# Mutations in an antibody Fv modelled against an acyl-CoA thioester hydrolase

The target is an acyl-CoA thioester hydrolase from Hyphomicrobiales.

Target sequence: MNDPLGGRMDGVRHIMTLRIYYEDTDFSGAVYHASYLRFLERARTEILRAIGFDHRHLYETKREGFVVRRMTIDYLKPARMDDVVAVVTSAESVKAASLVLRQTVVRDGETLVTALAQCAYLRHGRPARMPERMRREMMRTE

Starting heavy (HC) and light (LC) variable domains, each numbered sequentially: VH: QVQLKQSGPGLVQPSQSLSITCTVSGFSLSKKGFHWVRQSPGKGLEWLGVIKSRGTSLYNTPFTSRLSINKDNSKSQVFFKMNSLQSNDTAIYYCARLVITDSREENYWGQGTLVTVSA VL: DILLTQSPVILSVSPGERVSFSCRASQSIDNSLHWYQQRTNGSPRLLIKYASQSFSGIPSRFSGSGSGTDFTLSINSVESEDIADYYCQQVYELPLTFGAGTKLELK

Structure prediction before any mutation:
């Protein structure tokens, strides 16, 4: 794998490659449906990092961060042990204090999972406006 | 010199589909985002959606079920298709480059396409 | 969605007068507000970006000010070619939205 640890930006979308390990699978030999939530969360963390923001700094300095209010997930095809997949993340909706991210898990151009993550930005546990540069980066179309 | 040239005016019967082609010259299409905006007497200027540089499209919520925006980089064309037109869809439709996140982005509008939805 | 309210609906002025157009946003949009001119039978033309940024090709008589929720476009000496409709547009969030416009006419 020659990609950076956290993936890369490809225009306005983020791509993070990962390998499926035994711990990600269930008795059927396919990735357990809940395991995808962890892959998607890592990708959401890494798109923020790729645009210059990290969860630890935001929390420790400002008590700010995202929470997921809703996840909508469609499981279309299974992934299995040793598969190499990519999580592709892009903004679907950007508001002052909320963000909807479209996330797909793909294998060799084939879509395995699609998801929408509805996120709220918080400060001290209450809705707050995200930093201006963060909002602008998520709004980009090119 | 940059130009966004749209296909000609349209008369559309109710429940039919609208197709508009925006041909781009003076720019490479592959690294650019393109927007569609319509203008009607009842609702004024209304943003319909965007196709981003890598080909993903976003639509204004009322149009998500019936609007499709696509592009062909090799032909320098952006395609607008909207289904199930009704009389209140009568408007001038524009393709445009808009300034959204960076002041260095450029603003160009097509000449507009008048679309009339007959009774 | 962010509502932009433009006032007045119509401005009637004499050549050479200073005129101001108002746009109020339903929530703070920082400086993410653009102004457009649209002449009869023409496409919108960008005049001012990010509330106050001018650029090459736009006459210096046009200026913009404001931030947050209240924004103003000004023409310091109106010329006959300025007869047009003027619109504000917010680019703070999606969907992008426009004001209903202010018509400028000469007496």
């Amino acid at each position: 794998m020659n990609d950076p640890l956290g993936g890369r930006m490809d225009g306005v979308r983020h791509i993070m490659t990962l390998r499926i390990y035994y711990e990600d699978t269930d008795f059927s030999g396919a990735v357990y449906h809940a395991s995808y939530l962890r892959f998607l969360e890592r990708a959401r963390t890494e798109i923020l990092r790729a645009i210059g923001f990290d969860h630890r700094h935001l929390y420790e300095t400002k008590r700010e961060g995202f929470v997921v209010r809703r996840m909508t997930i469609d499981y279309l095809k299974p992934a299995r042990m040793d598969d190499v997949v990519a999580v592709v993340t892009s903004a679907e909706s950007v508001k002052a204090a909320s963000l909807v991210l479209r996330q797909t898990v793909v294998r060799d151009g084939e879509t395995l999972v699609t998801a929408l993550a509805q996120c709220a930005y918080l400060r001290h546990g209450r809705p707050a406006r995200m930093p201006e540069r963060m909002r602008r980066e998520m709004m980009r179309t090119e | 010199q940059v130009q966004l040239k749209q296909s000609g005016p349209g008369l559309v019967q109710p429940s039919q589909s609208l197709s508009i082609t925006c041909t781009v010259s003076g720019f490479s299409l592959s690294k650019k985002g393109f927007h569609w905006v319509r203008q009607s007497p009842g609702k004024g200027l209304e943003w319909l959606g965007v196709i981003k540089s890598r080909g993903t499209s976003l639509y204004n919520t009322p149009f998500t079920s019936r609007l499709s925006i696509n592009k062909d980089n090799s032909k320098s064309q952006v395609f607008f298709k909207m289904n199930s037109l009704q009389s209140n869809d009568t408007a001038i439709y524009y393709c445009a480059r808009l300034v959204i996140t960076d002041s260095r982005e450029e603003n160009y509008w097509g000449q507009g396409t008048l679309v009339t939805v007959s009774a | 969605d962010i509502l932009l309210t433009q006032s007045p609906v119509i401005l009637s002025v004499s050549p050479g007068e200073r005129v101001s157009f108002s746009c109020r946003a339903s929530q703070s949009i920082d400086n993410s507000l653009h102004w457009y001119q649209q002449r009869t039978n023409g496409s919108p033309r960008l005049l001012i970006k990010y509330a106050s940024q001018s650029f090459s090709g736009i006459p210096s008589r046009f200026s913009g000010s404001g931030s947050g929720t209240d924004f103003t476009l000004s023409i310091n000496s109106v010329e006959s070619e300025d007869i047009a409709d003027y619109y504000c547009q917010q680019v703070y969030e999606l969907p992008l939205t426009f004001g209903a416009g202010t018509k400028l006419e000469l007496k």

All structures and effects on binding described here are computed, not measured.

## 1. HC p.Lys52Ile

HC Lys52, in CDR-H2, rests against target Val12 and Thr141 and donates a hydrogen bond to the backbone of target Ala91. Isoleucine here is predicted to be very harmful, and the starting design stays. The variant has no reliable modelled pose. A short, branched hydrocarbon cannot make the bond to Ala91, which may contribute to the loss.

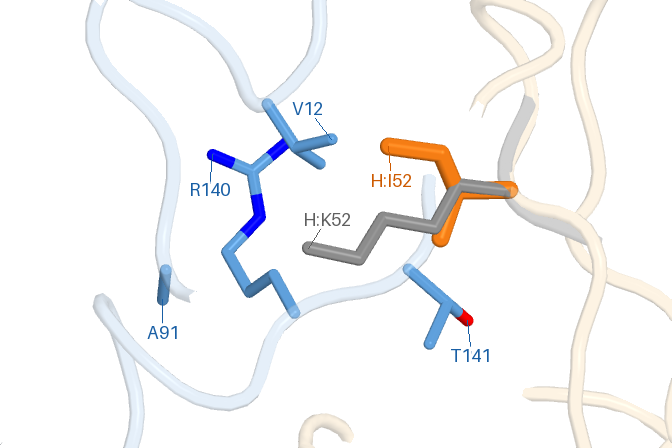
HC p.Lys52Ile is overlaid on the earlier pose, with the old side chain gray, the new one orange, and target Val12, Ala91, Arg140 and Thr141 blue. Throughout, dashed lines are the polar contacts of just the one model drawn; the text counts only contacts that most of the models share.

## 2. LC p.Tyr92Leu

LC Tyr92, in CDR-L3, lies against target Ala96, Arg129 and Arg135, hydrogen-bonding to Arg129 and, through its backbone, to Arg135. The mutation is expected to reduce affinity sharply and is dropped. The binder can no longer be placed with confidence. Leucine probably cannot replace a hydroxyl-bearing aromatic ring, which suits arginine neighbours.

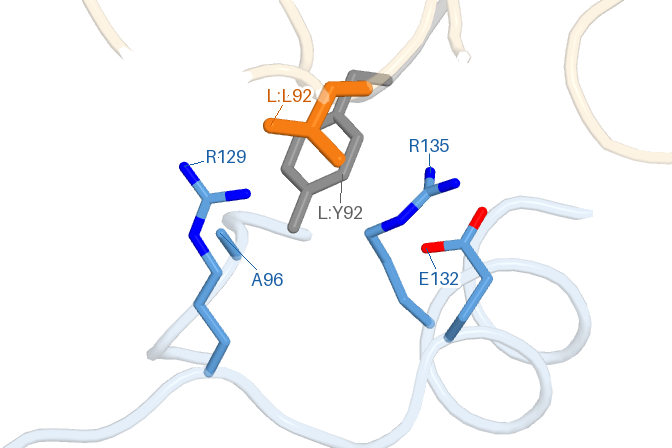
LC p.Tyr92Leu is shown with target Ala96, Arg129, Glu132 and Arg135.

## 3. HC p.Gly33Ala

HC Gly33, in CDR-H1, forms a backbone hydrogen bond to Glu142, the target's last residue. Alanine is predicted to be helpful, making this the best design so far.

Ala33 keeps the bond and nestles against target Thr141 and Glu142, suggesting that its methyl group fills a small gap. Elsewhere, LC Ser32 gains a hydrogen bond to target Arg135. HC Leu58 loosens from target Glu92, LC Asp1 loses its salt bridge to target Lys95, and LC Tyr92 no longer packs against target Arg129.

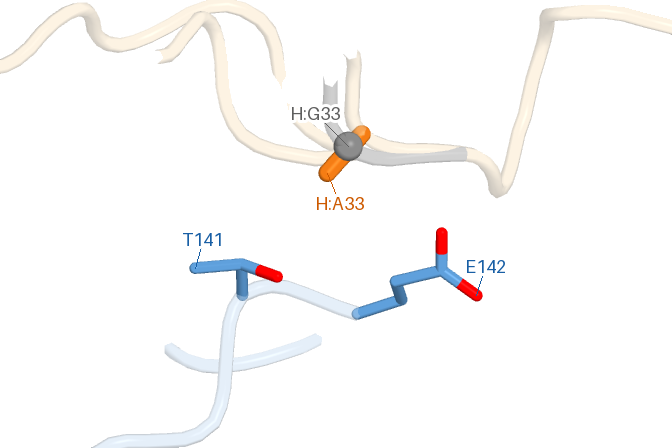
HC p.Gly33Ala is shown with target Thr141 and Glu142.

## 4. HC p.Ser53Glu

HC Ser53, in CDR-H2, shares a backbone-to-backbone hydrogen bond with target Thr141 and touches target Glu142. A large drop in affinity is expected with glutamate, so serine remains. No dependable pose emerges. Repulsion from Glu142 is conceivable, but this result cannot establish it or show that glutamate is unsuitable in other backgrounds.

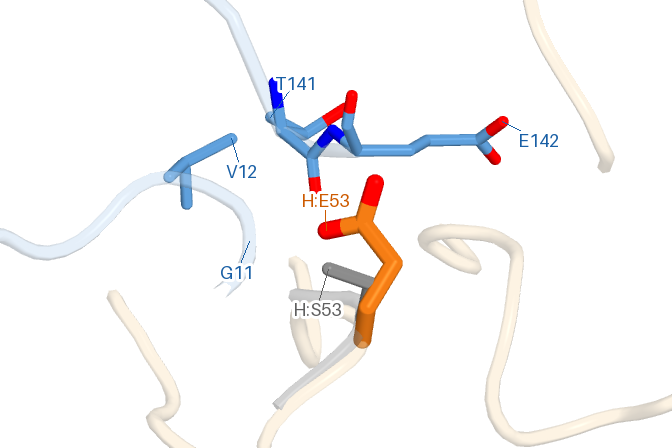
HC p.Ser53Glu is overlaid on the earlier pose near target Gly11, Val12, Thr141 and Glu142.

## 5. LC p.Tyr92Ile

In the best design so far, LC Tyr92 contacts target Ala96 and Arg135 and hydrogen-bonds to both Arg129 and Arg135. Isoleucine is predicted to be very harmful and is not kept.

Ile92 retains the packing and backbone bond with Arg135 but loses Ala96 and Arg129. LC Ser32 and Tyr50 also lose contacts with target Arg135 and Arg136, respectively, although the HC Leu58 and LC Asp1 contacts return. Together with the leucine result, this suggests that the position needs tyrosine's reach and polar tip.

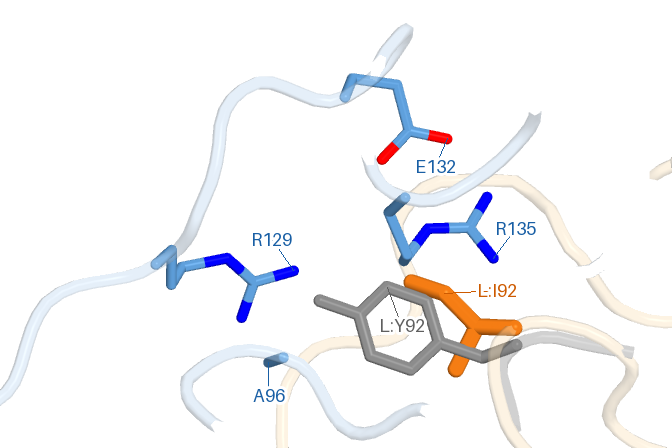
LC p.Tyr92Ile is shown with target Ala96, Arg129, Glu132 and Arg135.

## 6. LC p.Glu93Arg

LC Glu93, in CDR-L3, lies along target Lys95 and forms a salt bridge with it. Reversing the charge is expected to reduce affinity greatly, and glutamate stays. The modelled pose is uncertain, but a bulky positive group beside Lys95 is a plausible cause.

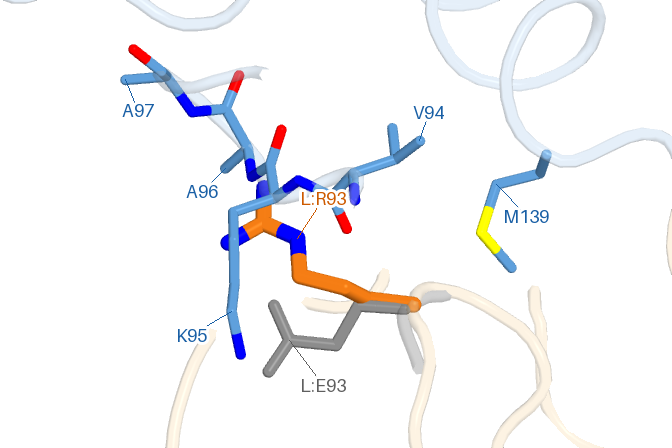
LC p.Glu93Arg is overlaid on the earlier pose near target Val94, Lys95, Ala96, Ala97 and Met139.

## 7. HC p.Lys32Asn

HC Lys32, in CDR-H1, only grazes target Glu142. Asparagine is predicted to be very harmful and is discarded. The variant yields no trustworthy pose, which so faint a contact does not explain. Lysine might offer longer-range attraction to the acidic target terminus or support its own loop.

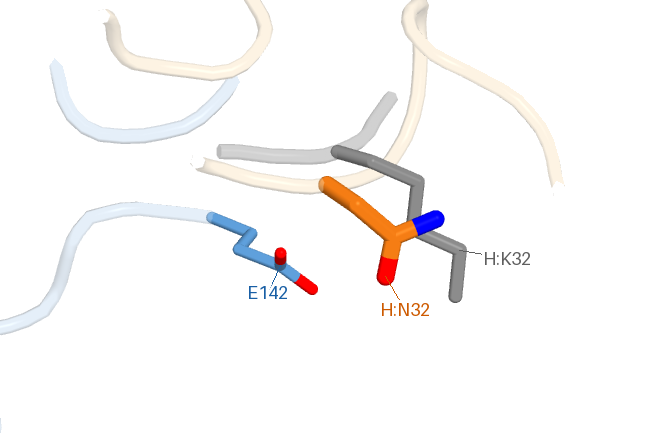
HC p.Lys32Asn is overlaid on the earlier pose near target Glu142.

## 8. HC p.Leu58Met

HC Leu58, in CDR-H2, makes marginal contact with target Ala91 and Glu92. Methionine is expected to enhance affinity and joins HC Ala33 in the best design so far.

Met58 settles against both strand residues, probably because its longer, flexible side chain reaches them more easily. LC Asp1 regains its salt bridge to target Lys95, LC Tyr92 packs against target Arg129 again, and LC Glu93 bonds to the target Ala96 backbone. Meanwhile, LC Asp30 loses its salt bridge to target Arg129, and LC Ser32 and Tyr50 lose their respective contacts with target Arg135 and Arg136.

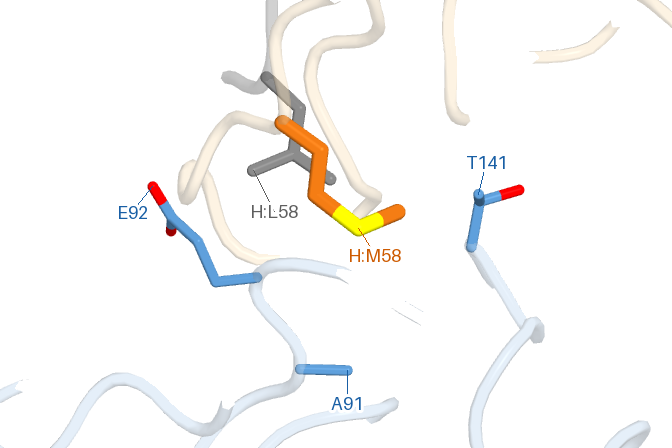
HC p.Leu58Met is shown with target Ala91, Glu92 and Thr141.

## 9. LC p.Glu93Gln

LC Glu93 now combines packing and a salt bridge at target Lys95 with a hydrogen bond to the target Ala96 backbone. Glutamine is predicted to be harmless but offers no gain, so it is not adopted. It preserves everything except the salt bridge. Shape and hydrogen bonding thus seem to matter more than negative charge, while the arginine result argues against a large positive residue.

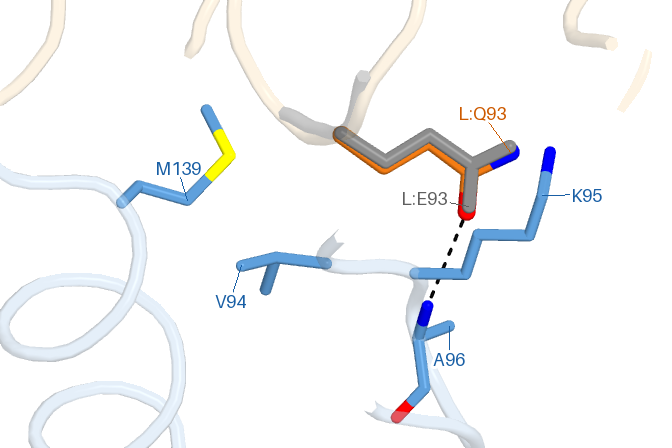
LC p.Glu93Gln is shown with target Val94, Lys95, Ala96 and Met139.

## 10. HC p.Ser53Thr

HC Ser53 touches target Glu142 and bonds to the target Thr141 backbone through both its backbone and its hydroxyl. With threonine, expected affinity is about unchanged, and serine is retained. Thr53 keeps the backbone pairing and the Glu142 contact, loses the hydroxyl bond, and adds packing against target Val12. These changes may offset each other.

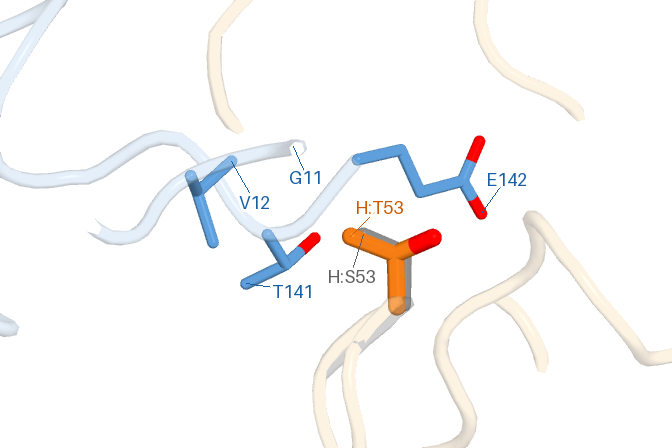
HC p.Ser53Thr is shown with target Gly11, Val12, Thr141 and Glu142.

## 11. LC p.Ser32Gly

LC Ser32, in CDR-L1, now just brushes target Glu132 and Arg135. Removing its side chain is predicted to be harmless, without displacing the best design so far. Gly32 has no persistent target contact, suggesting that serine contributes little at this helix.

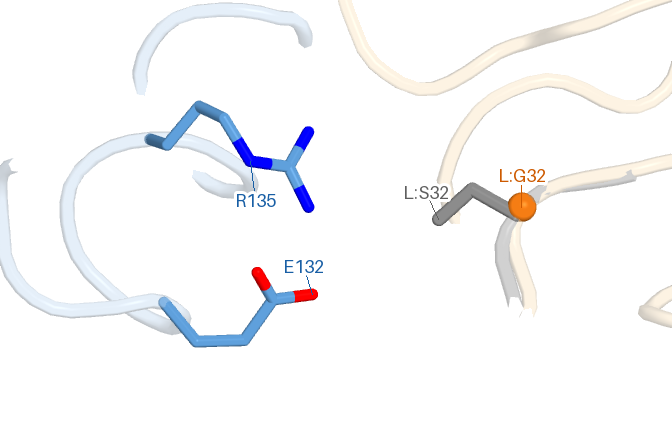
LC p.Ser32Gly is shown with target Glu132 and Arg135.

## 12. HC p.Lys52Arg

HC Lys52 still contacts target Val12 and Thr141 and bonds to the target Ala91 backbone. Arginine is expected to reduce affinity, so lysine stays.

Arg52 reproduces these interactions, but HC Arg54 loses its packing against target Arg13, and HC Met58 against target Ala91. The broader guanidinium group may crowd its neighbours. Considering isoleucine's larger predicted penalty, the site appears to favor a long, slender hydrogen-bond donor.

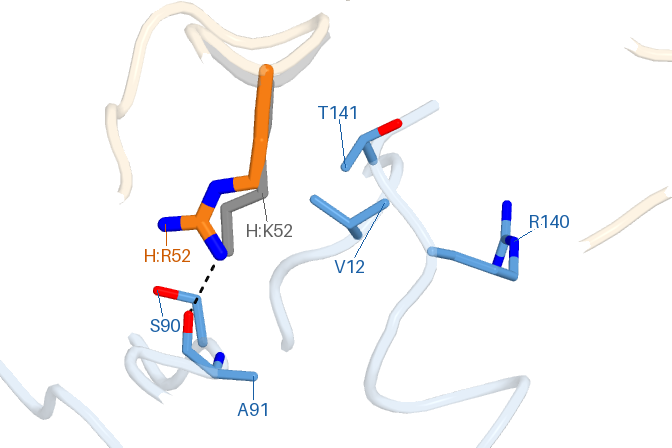
HC p.Lys52Arg is shown with target Val12, Ser90, Ala91, Arg140 and Thr141.

## 13. HC p.Tyr59Lys

HC Tyr59, in CDR-H2, has no lasting contact with the target. Lysine is predicted to be helpful and is carried forward with HC Ala33 and Met58. Lys59 also stays clear of the target, so contacts do not explain the gain. An indirect effect on the loop or on overall charge is possible.

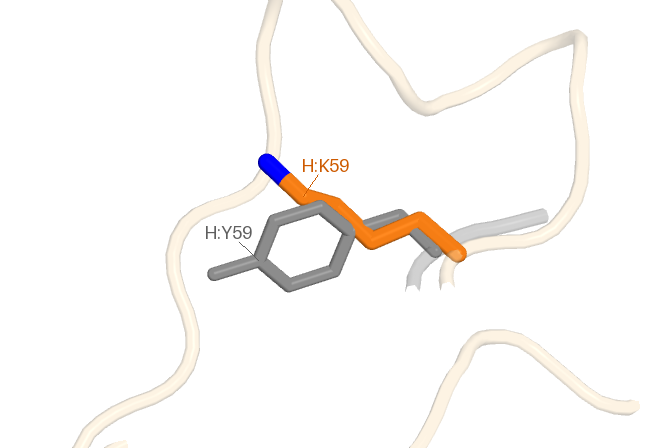
HC p.Tyr59Lys is shown with no target residue near enough to draw.

## 14. HC p.Ser53Glu

This mutation recurs in a background containing HC Met58 and Lys59, where Ser53 still bonds to the target Thr141 backbone and touches target Glu142. Here glutamate is predicted to be harmless, though no improvement, and is not kept.

Glu53 preserves the backbone pairing, loses serine's hydroxyl bond, packs against target Gly11, Val12 and Glu142, and bonds to the Val12 backbone. The contrast with variant 4 suggests that tolerance depends on the surrounding sequence, although neither intervening mutation can be singled out.

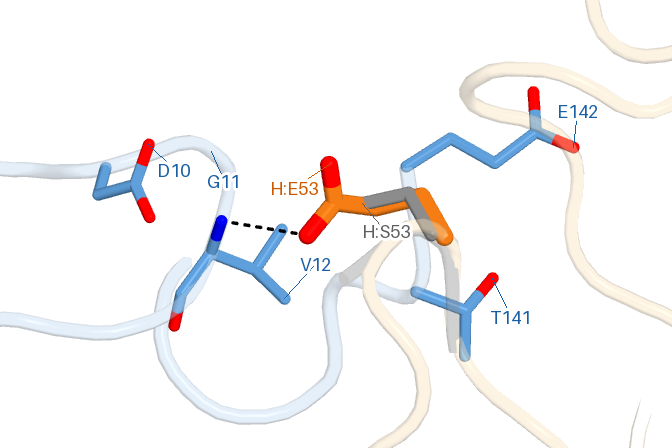
HC p.Ser53Glu is shown with target Asp10, Gly11, Val12, Thr141 and Glu142.

## 15. HC p.Ala33Tyr

HC Ala33 fits against target Thr141 and Glu142, with a backbone hydrogen bond to Glu142. Tyrosine is expected to reduce affinity severely and is rejected. Tyr33 touches the same residues but loses the bond. A space that accommodates a methyl group is probably too tight for a ring.

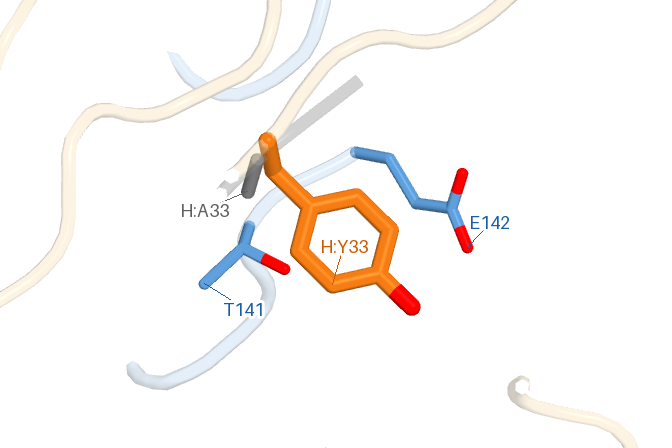
HC p.Ala33Tyr is shown with target Thr141 and Glu142.

## Final design and target preferences

The best design overall is variant 13, carrying HC p.Gly33Ala, p.Leu58Met and p.Tyr59Lys. Its interface is modelled confidently, and its predicted binding is much better than the starting design's.

Final sequence: VH: QVQLKQSGPGLVQPSQSLSITCTVSGFSLSKKAFHWVRQSPGKGLEWLGVIKSRGTSMKNTPFTSRLSINKDNSKSQVFFKMNSLQSNDTAIYYCARLVITDSREENYWGQGTLVTVSA VL: DILLTQSPVILSVSPGERVSFSCRASQSIDNSLHWYQQRTNGSPRLLIKYASQSFSGIPSRFSGSGSGTDFTLSINSVESEDIADYYCQQVYELPLTFGAGTKLELK

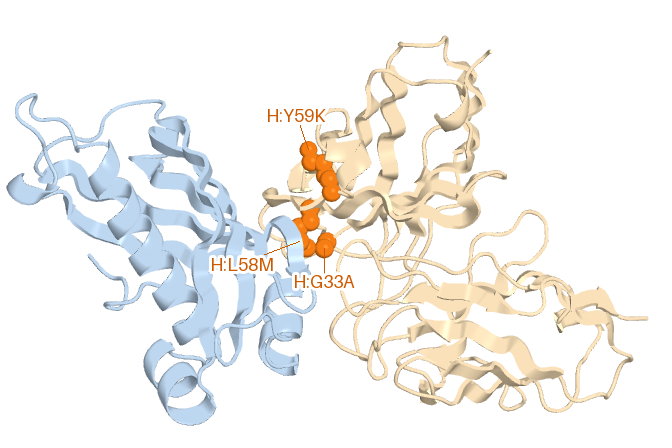
The final complex shows the target in pale blue, the binder in pale orange, and side chains differing from the start as orange spheres.

Around target Thr141 and Glu142, the predictions favor small alanine at HC 33 and a preserved backbone hydrogen bond at HC 53, where serine, threonine and, in one background, glutamate serve. Along target Ala91 and Glu92, they favor slender lysine at HC 52 and flexible methionine at HC 58. Lysine is also preferred at HC 32 and 59, for unclear reasons.

On the light chain, the predictions favor tyrosine at LC 92 against target Ala96, Arg129 and Arg135, and glutamate or glutamine at LC 93 beside target Lys95. The LC 32 side chain appears dispensable. Salt bridges from HC Arg54 to target Asp10 and HC Arg97 to target Glu142, and packing of HC Thr101 and LC Leu94 against target Met139, also support the modelled interface but remain untested by mutation.

The predictions disfavor a bulky ring at HC 33, asparagine at HC 32, isoleucine or arginine at HC 52, aliphatic replacements at LC 92, and arginine at LC 93.